Antibody Fv variants against a surface-adhesin protein E-like domain

The starting design is an antibody Fv modelled against a surface-adhesin protein E-like domain-containing protein from Burkholderiales.

Target sequence: MKRLILPLVLICLSATASAQWTPVIVDEMVITYIDRNTLRGPRDKSGLVRMWWLMDYQLVQIADERGYFSRLHHSEFDCKGQRMRLLSVALLSEHMGLGEVVFEDPVPRKWTPVQDQSFQDALRDIACINY

Starting design: VH: DVQLQESGPSLVKPSQTLSLTCSVTGDSITSRSWSWIRKFPGNRLEYMGFVMLGGSTYYNPSLKSRISITRDTSKNQYYLDLNSVTTEDTATYYCANFNFDYWGQGTLVTVSA VL: DIVLTQSPATLSVTPGNSVSLSCRASQSVKDFLHWYQQKSHESPRLLIKYANELQSGIPSRFSGSGSGTDFTLSINSVETEDFGMYFCQQVLFVPFTFGGGTKLEIK

This is the structural model for those sequences.
């Protein structure tokens, strides 16, 4: 009888440990980072780009009575169209994607439109910079 | 009415550490985020970095990890330390808030043997 | 780093005339662009924030326009107090960067 051991995304912890976090967007409450390593591959003809990115909060955030300081995202951006989707998200108890996983949703979401001048538009510009 | 005042040496020798203080009056240093900017001879401005409300810092990569920005909440001051200076670090140094609507008067620092 | 290119480098104008100063970004900065005035021996003074929002206390003869990569600062009916340096700054992507400046001088 096989036990199914769900490796609690140890994938997210692995991503944060190997990431080269580069800050790209800053306001007073949050710094947004991208993982430069996830942008290093050759361009796919599909025009779709996947990127790990992180929001690091200056003040503690609360989810279900637990505190966290960072949100780790894996997203896909359509460089030919004006849309993106979330592939996974994790909330981490410490800054910069460190500490315990407070919450995780590994389920890819539907494509959503990216509005002009939005934060998501700026992220898409970064993800698609080489397209 | 927020006011910022830079202080520190006007002359620093090469290879030494440049240390500046920004004294803030009219607001608590922990209620805002604070920046250092410098202006080289020839009118080139460079954003050096910031310290945020929660204490996180950002440093311009051009400074090659030579920079440190710290604060002392009990004195309502924040600081710039720039290590291993050269003559290329000769500039007028400004403190400002993160939104850039309050600036100090600036202090000229000359790096010379 | 995002490069901001200001033109012209020097602009000579007779008081009373209107002028426009250009700032071009190497990539889109949306509307995250500020304009500053700096007179001799003074600190920079914020004039316009977010491309077109006039800062409190700045005379209405100053205005800003543009988005993306092309931005303009306009001074309607230049006054003698307006002579000095003008800088643009992008505040969308770190490191925040400044343009090289435009010197506004009397003709």

HC and LC denote the binder's heavy and light chains, each numbered sequentially rather than by an antibody scheme. All structures and binding outcomes described here come from computation, not measurement.

The Fv straddles the target's strand and loop from Pro23 to Ile31. HC Phe50, Met52, Tyr58 and Phe98 lie along this stretch, while HC Gly54 and Ser56 hydrogen-bond to target Gln58. LC Val94 pairs backbone to backbone with target Val24. LC Leu92 and Phe93 reach the target helix around Ala122, and LC Lys30 forms salt bridges with target Asp121 and Asp125. Each variant is built on, and compared with, the best design so far, called the template.

1. HC p.Leu53Thr changes a CDR-H2 residue that only grazes target Glu28, Met29 and Gln58. The variant ranks about level with the template and is not kept. Threonine retains just a faint contact with Gln58, which suggests that the leucine contributes little.

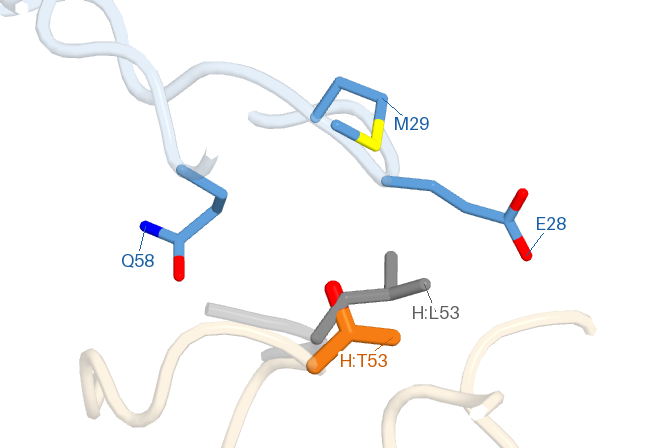
HC p.Leu53Thr beside target Glu28, Met29 and Gln58, with the old side chain gray, the new one orange and target residues blue. Here and below, any dashes link polar atoms that lie close in one sampled model; the description keeps to bonds found in a majority of the models.

2. HC p.Leu53Val shortens the same peripheral residue, and LC p.Lys30Asp replaces the CDR-L1 lysine that lies against target Gln117 and pairs with Asp121 and Asp125. Predicted affinity falls sharply, and the template stays. No reliable binding mode emerges. An aspartate facing two target aspartates would plausibly be repelled, although the two changes are not separated.

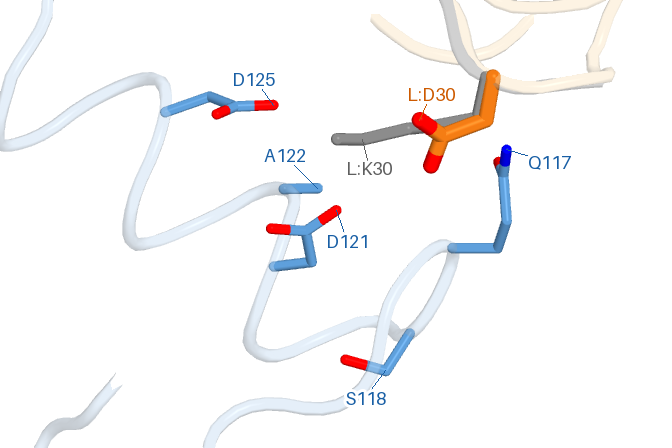
LC p.Lys30Asp overlaid on the template's pose, near target Gln117, Asp121 and Asp125.

3. HC p.Leu53Ile comes with LC p.Phe93Tyr, which alters the CDR-L3 ring resting on target Ile25, Ala122 and Ile126. This variant ranks better and becomes the template. HC Ile53 settles against target Met29, while LC Tyr93 keeps all three ring contacts and hydrogen-bonds to the backbone of target Ala122. Either the added packing or the new bond could account for the gain.

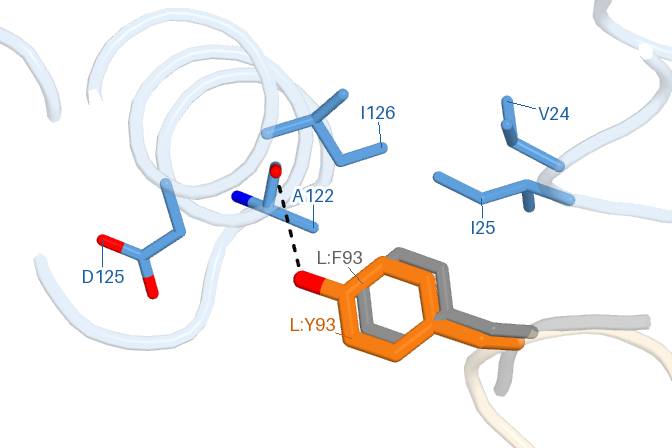
LC p.Phe93Tyr among target Ile25, Ala122 and Ile126.

4. HC p.Gly54Trp puts a large ring on a CDR-H2 glycine whose backbone bonds to target Gln58. The result is inferior by the score and is set aside. Tryptophan touches target Glu28, Met29, Ile31, Gln58 and His95, but the glycine's hydrogen bond disappears, as do both bonds from HC Ser56 to Gln58. The extra surface apparently cannot make up for disturbing this polar network.

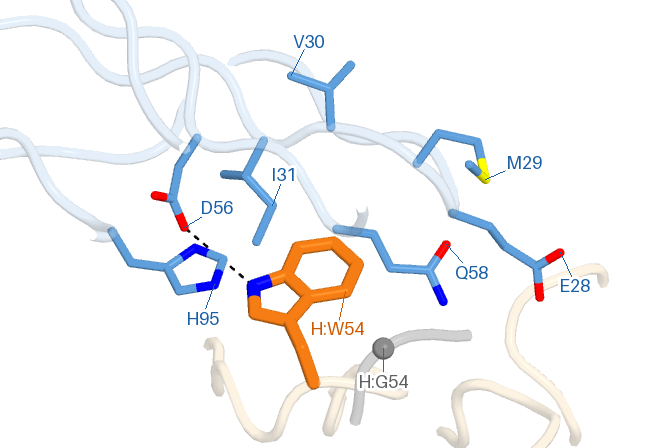
HC p.Gly54Trp with target Glu28, Met29, Ile31, Gln58 and His95.

5. LC p.Asp31Asn neutralizes a CDR-L1 residue that makes a backbone hydrogen bond to target Gln117. The change is predicted to stabilize the complex and is carried forward. Asparagine keeps that bond, and HC Ser33 gains a backbone hydrogen bond to target Glu28. Removing a negative charge while preserving shape probably suits a site that includes the acidic Asp121 and Asp125.

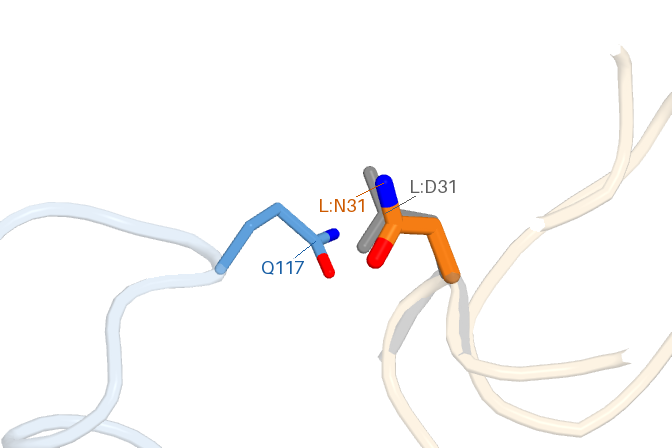
LC p.Asp31Asn next to target Gln117.

6. LC p.Tyr93Trp enlarges the ring that covers target Ile25, Ala122 and Ile126 and bonds to the Ala122 backbone. The variant is expected to be a weaker binder, so tyrosine stays. Tryptophan adds a contact with target Val24 but loses the hydrogen bond, and HC Gly55 loses its backbone bond to target Gln58. The bulkier ring may shift how the whole Fv sits.

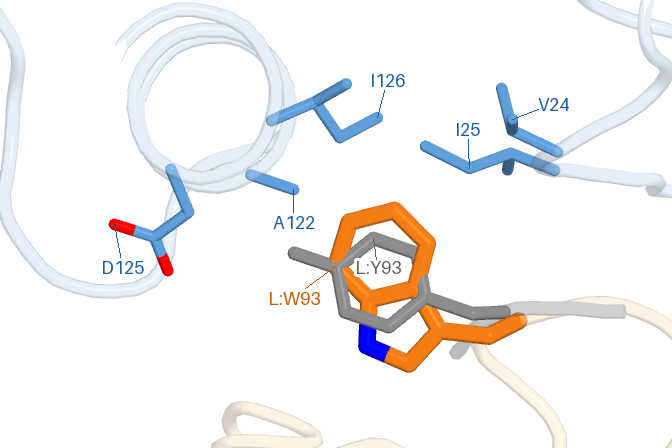
LC p.Tyr93Trp with target Val24, Ile25, Ala122 and Ile126.

7. HC p.Met52Glu, HC p.Ser56Val and LC p.Gln27Leu are made together. HC Met52 lies against target Glu28 through Ile31 and Gln58, HC Ser56 bonds twice to target Gln58, and LC Gln27 brushes target Ile129. The combination ranks far worse and is dropped. Its placement on the target is uncertain. Glutamate would bring a like charge close to target Glu28, and valine lacks serine's hydroxyl, but no single change can be blamed.

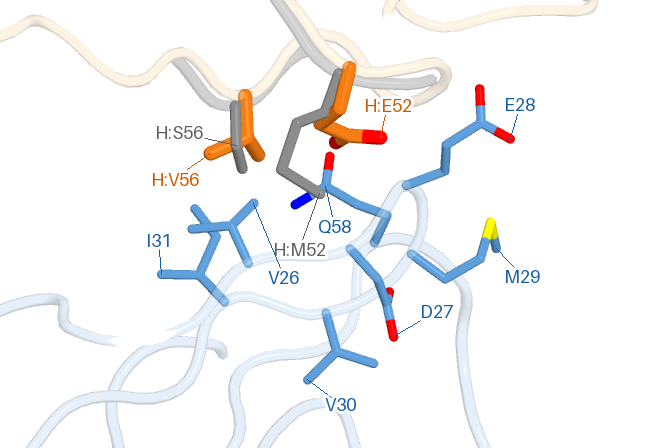
HC p.Met52Glu and p.Ser56Val superimposed on the template's pose, with target Val26 through Ile31 and Gln58.

8. LC p.Tyr93Arg exchanges the ring on target Ile25, Ala122 and Ile126 for a flexible, positive side chain. It is predicted to destabilize the complex greatly and is not kept. Arginine forms a salt bridge with target Asp125 and still touches Ile126, but leaves Ile25 and Ala122. LC Leu92 also loses Ala122, and the backbone bonds from HC Ser33 and LC Asn31 disappear. An exposed ion pair seems a poor substitute for aromatic packing here.

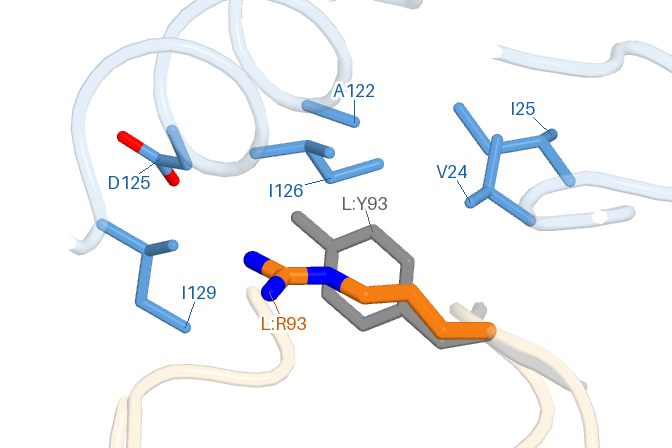
LC p.Tyr93Arg near target Ile25, Ala122, Asp125 and Ile126.

9. This variant combines HC p.Met52Leu, LC p.Lys30Leu and LC p.Phe96Tyr. The methionine contacts target Glu28 through Ile31 and Gln58, the lysine meets target Gln117, Asp121 and Asp125, and the phenylalanine skims target Val26. Predicted affinity is essentially unchanged, and the template stands. HC Leu52 contacts target Val26, Glu28, Ile31 and Gln58, LC Leu30 keeps only Gln117, and LC Tyr96 remains marginal. HC Ser33 and Asn99 gain hydrogen bonds to target Glu28, while LC Asn31 loses its bond to Gln117. The lysine's salt bridges appear dispensable, or at least replaceable by gains elsewhere.

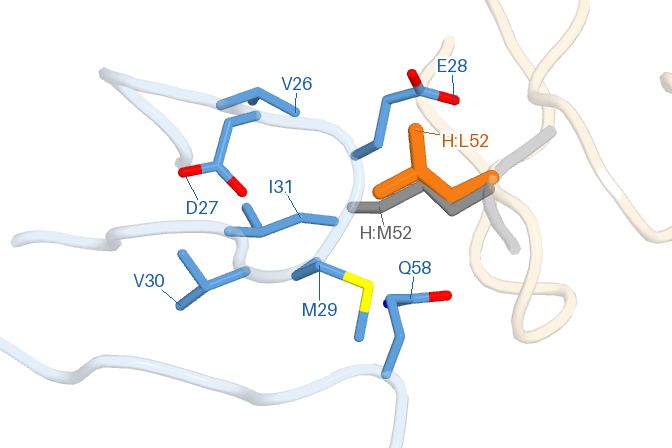
HC p.Met52Leu with target Val26 through Ile31 and Gln58.

10. HC p.Met52Leu and LC p.Lys30Leu, replacing the same methionine and salt-bridging lysine, now accompany HC p.Ser33Gly, at a CDR-H1 serine with a backbone bond to target Glu28. The variant is superior by the score, and all three changes enter the template. HC Gly33 keeps the bond, HC Leu52 lies on target Glu28, Ile31 and Gln58, and LC Leu30 on target Gln117. HC Asn99 gains a bond to Glu28 and HC Phe50 a contact with Ile31. LC Leu92 moves from target Ala122 to Ile25, and LC Asn31 lets go of Gln117. Comparison with variant 9 points toward the glycine, though the two also differ at LC position 96.

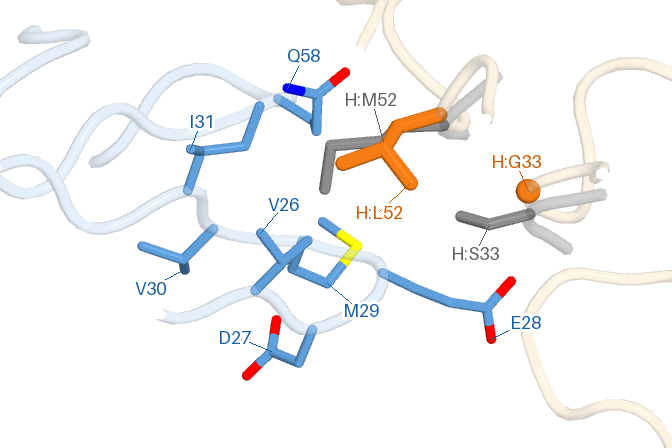
HC p.Met52Leu and p.Ser33Gly beside target Val26 through Ile31 and Gln58.

11. HC p.Ile53Lys and LC p.Leu30Asp introduce charges at an isoleucine that now only brushes target Glu28, Met29 and Gln58 and a leucine resting on target Gln117. A much weaker binder is expected, and neither change is retained. The model finds no dependable pose. As in variant 2, aspartate near the target's acidic helix is the likely culprit, though it is again paired with a change at HC position 53.

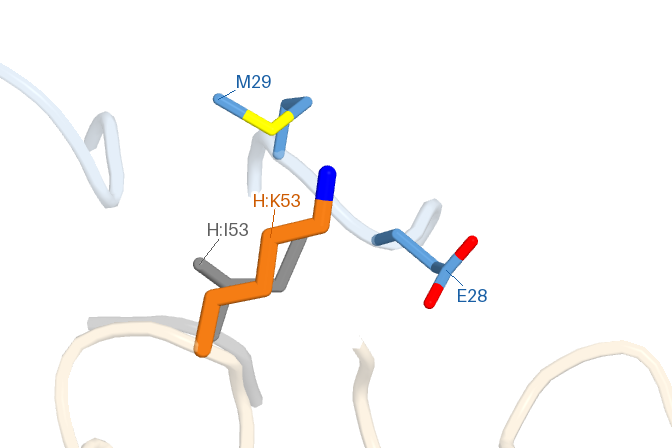
HC p.Ile53Lys overlaid on the template's pose, near target Glu28 and Met29.

12. LC p.Phe96Tyr is tried alone, at a CDR-L3 position with no consistent target contact in this template. The ranking hardly moves, and phenylalanine stays. Tyrosine just reaches target Val26. HC Leu52 also picks up Val26, and LC Leu30 and Leu92 pick up target Ala122, so added contacts do not necessarily improve the prediction.

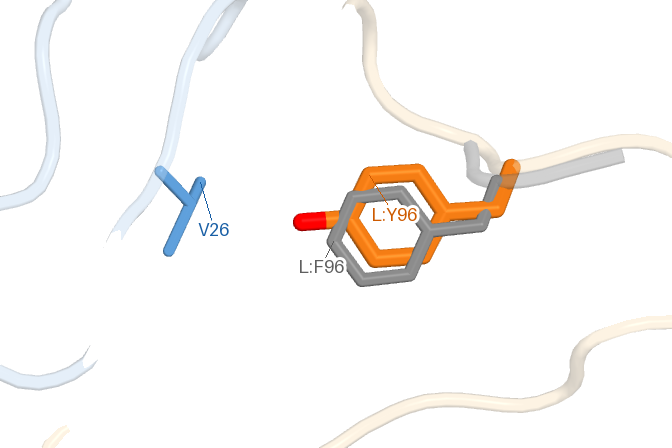
LC p.Phe96Tyr near target Val26.

13. HC p.Gly33Ser restores the original residue where glycine's backbone bonds to target Glu28. Predicted affinity falls, so glycine remains. Serine keeps the bond and adds packing against Glu28, but HC Phe50 loses target Ile31. This reversal isolates a benefit of glycine, perhaps because the absence of a side chain lets the target loop sit more snugly.

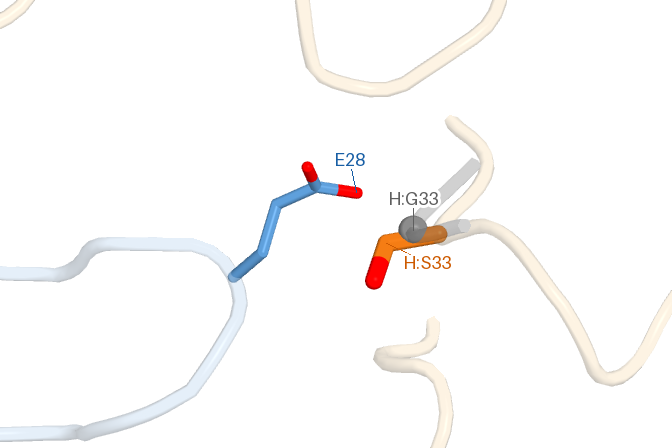
HC p.Gly33Ser next to target Glu28.

14. HC p.Leu52Phe, HC p.Gly55Met and LC p.Asn31Phe all add bulk. The leucine contacts target Glu28, Ile31 and Gln58, the glycine's backbone bonds to Gln58, and the asparagine now has no lasting target contact. The variant is far inferior by the score and is discarded. No convincing complex is obtained. Crowding of CDR-H2 against the target is plausible, but the individual effects are unknown.

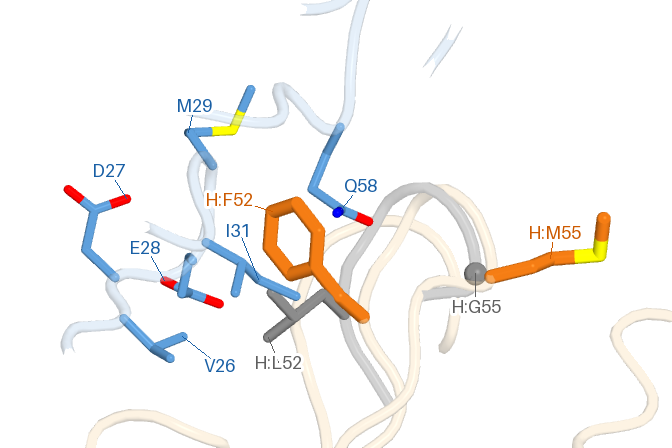
HC p.Leu52Phe and p.Gly55Met superimposed on the template's pose, with target Glu28, Ile31 and Gln58.

15. HC p.Leu52His, LC p.Leu92Val and LC p.Tyr93Asp alter three packing residues. The first touches target Glu28, Ile31 and Gln58, the second target Ile25, and the third target Ile25, Ala122 and Ile126. Together they are predicted to destabilize the complex severely, and the template is unchanged. The pose cannot be assigned with confidence. Losing the ring and placing an acid near target Asp125 could explain this, although the other two changes may contribute.

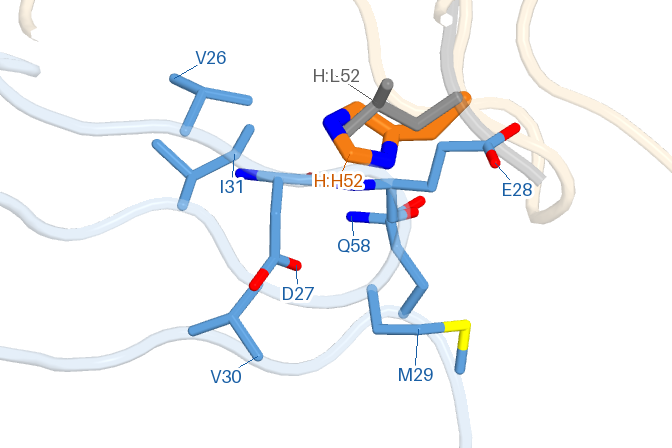
HC p.Leu52His overlaid on the template's pose, with target Glu28, Ile31 and Gln58.

16. HC p.Gly54Tyr adds an aromatic side chain to the glycine whose backbone bonds to target Gln58. It ranks worse and is not adopted. Tyrosine keeps that bond and rests on target Gln58 and His95. HC Ile53 gains a backbone bond to Gln58, but HC Gly55 and Ser56 lose theirs. As with tryptophan, a ring here seems to disturb the turn's hold on the glutamine.

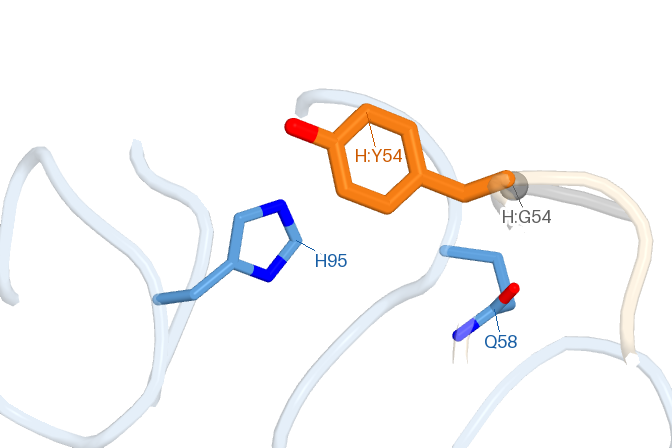
HC p.Gly54Tyr with target Gln58 and His95.

The best design overall is variant 10, which ranks far better than the start and has a confidently predicted interface. It carries HC p.Ser33Gly, p.Met52Leu and p.Leu53Ile, with LC p.Lys30Leu, p.Asp31Asn and p.Phe93Tyr.

Final design: VH: DVQLQESGPSLVKPSQTLSLTCSVTGDSITSRGWSWIRKFPGNRLEYMGFVLIGGSTYYNPSLKSRISITRDTSKNQYYLDLNSVTTEDTATYYCANFNFDYWGQGTLVTVSA VL: DIVLTQSPATLSVTPGNSVSLSCRASQSVLNFLHWYQQKSHESPRLLIKYANELQSGIPSRFSGSGSGTDFTLSINSVETEDFGMYFCQQVLYVPFTFGGGTKLEIK

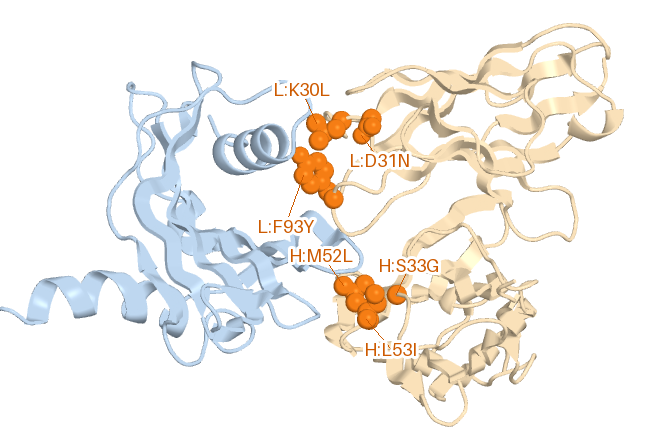
The final complex, with the target pale blue, the binder pale orange and side chains that differ from the start shown as orange spheres.

The predictions favor a binder that covers the target's Pro23 to Ile31 stretch with hydrophobic side chains and anchors it with hydrogen bonds. HC Phe50, Tyr58 and Phe98 and LC Leu92 and Val94 supply much of this cover, and Val94 pairs with the backbone of target Val24, although none is varied alone. HC position 52 accommodates leucine or methionine. Target Glu28 is held by HC Asn99 and the backbone of HC position 33, where glycine is preferred to serine. Target Gln58 is best served by the compact HC Gly54, Gly55 and Ser56 turn, without a large ring at position 54.

On the helix side, the predictions favor a medium-sized aromatic at LC position 93, over target Ile25, Ala122 and Ile126. Tyrosine outranks tryptophan and, by a wide margin, arginine, though its hydrogen bond to Ala122 does not persist in the final model. Neutral asparagine is preferred to aspartate at LC position 31, and leucine can stand in for lysine at LC position 30. HC position 53 and LC position 96 tolerate modest changes.

The predictions argue against adding acids near target Glu28, Asp121 and Asp125, though that evidence comes from combined changes. They also argue against trading established packing or hydrogen bonds for extra bulk or a salt bridge.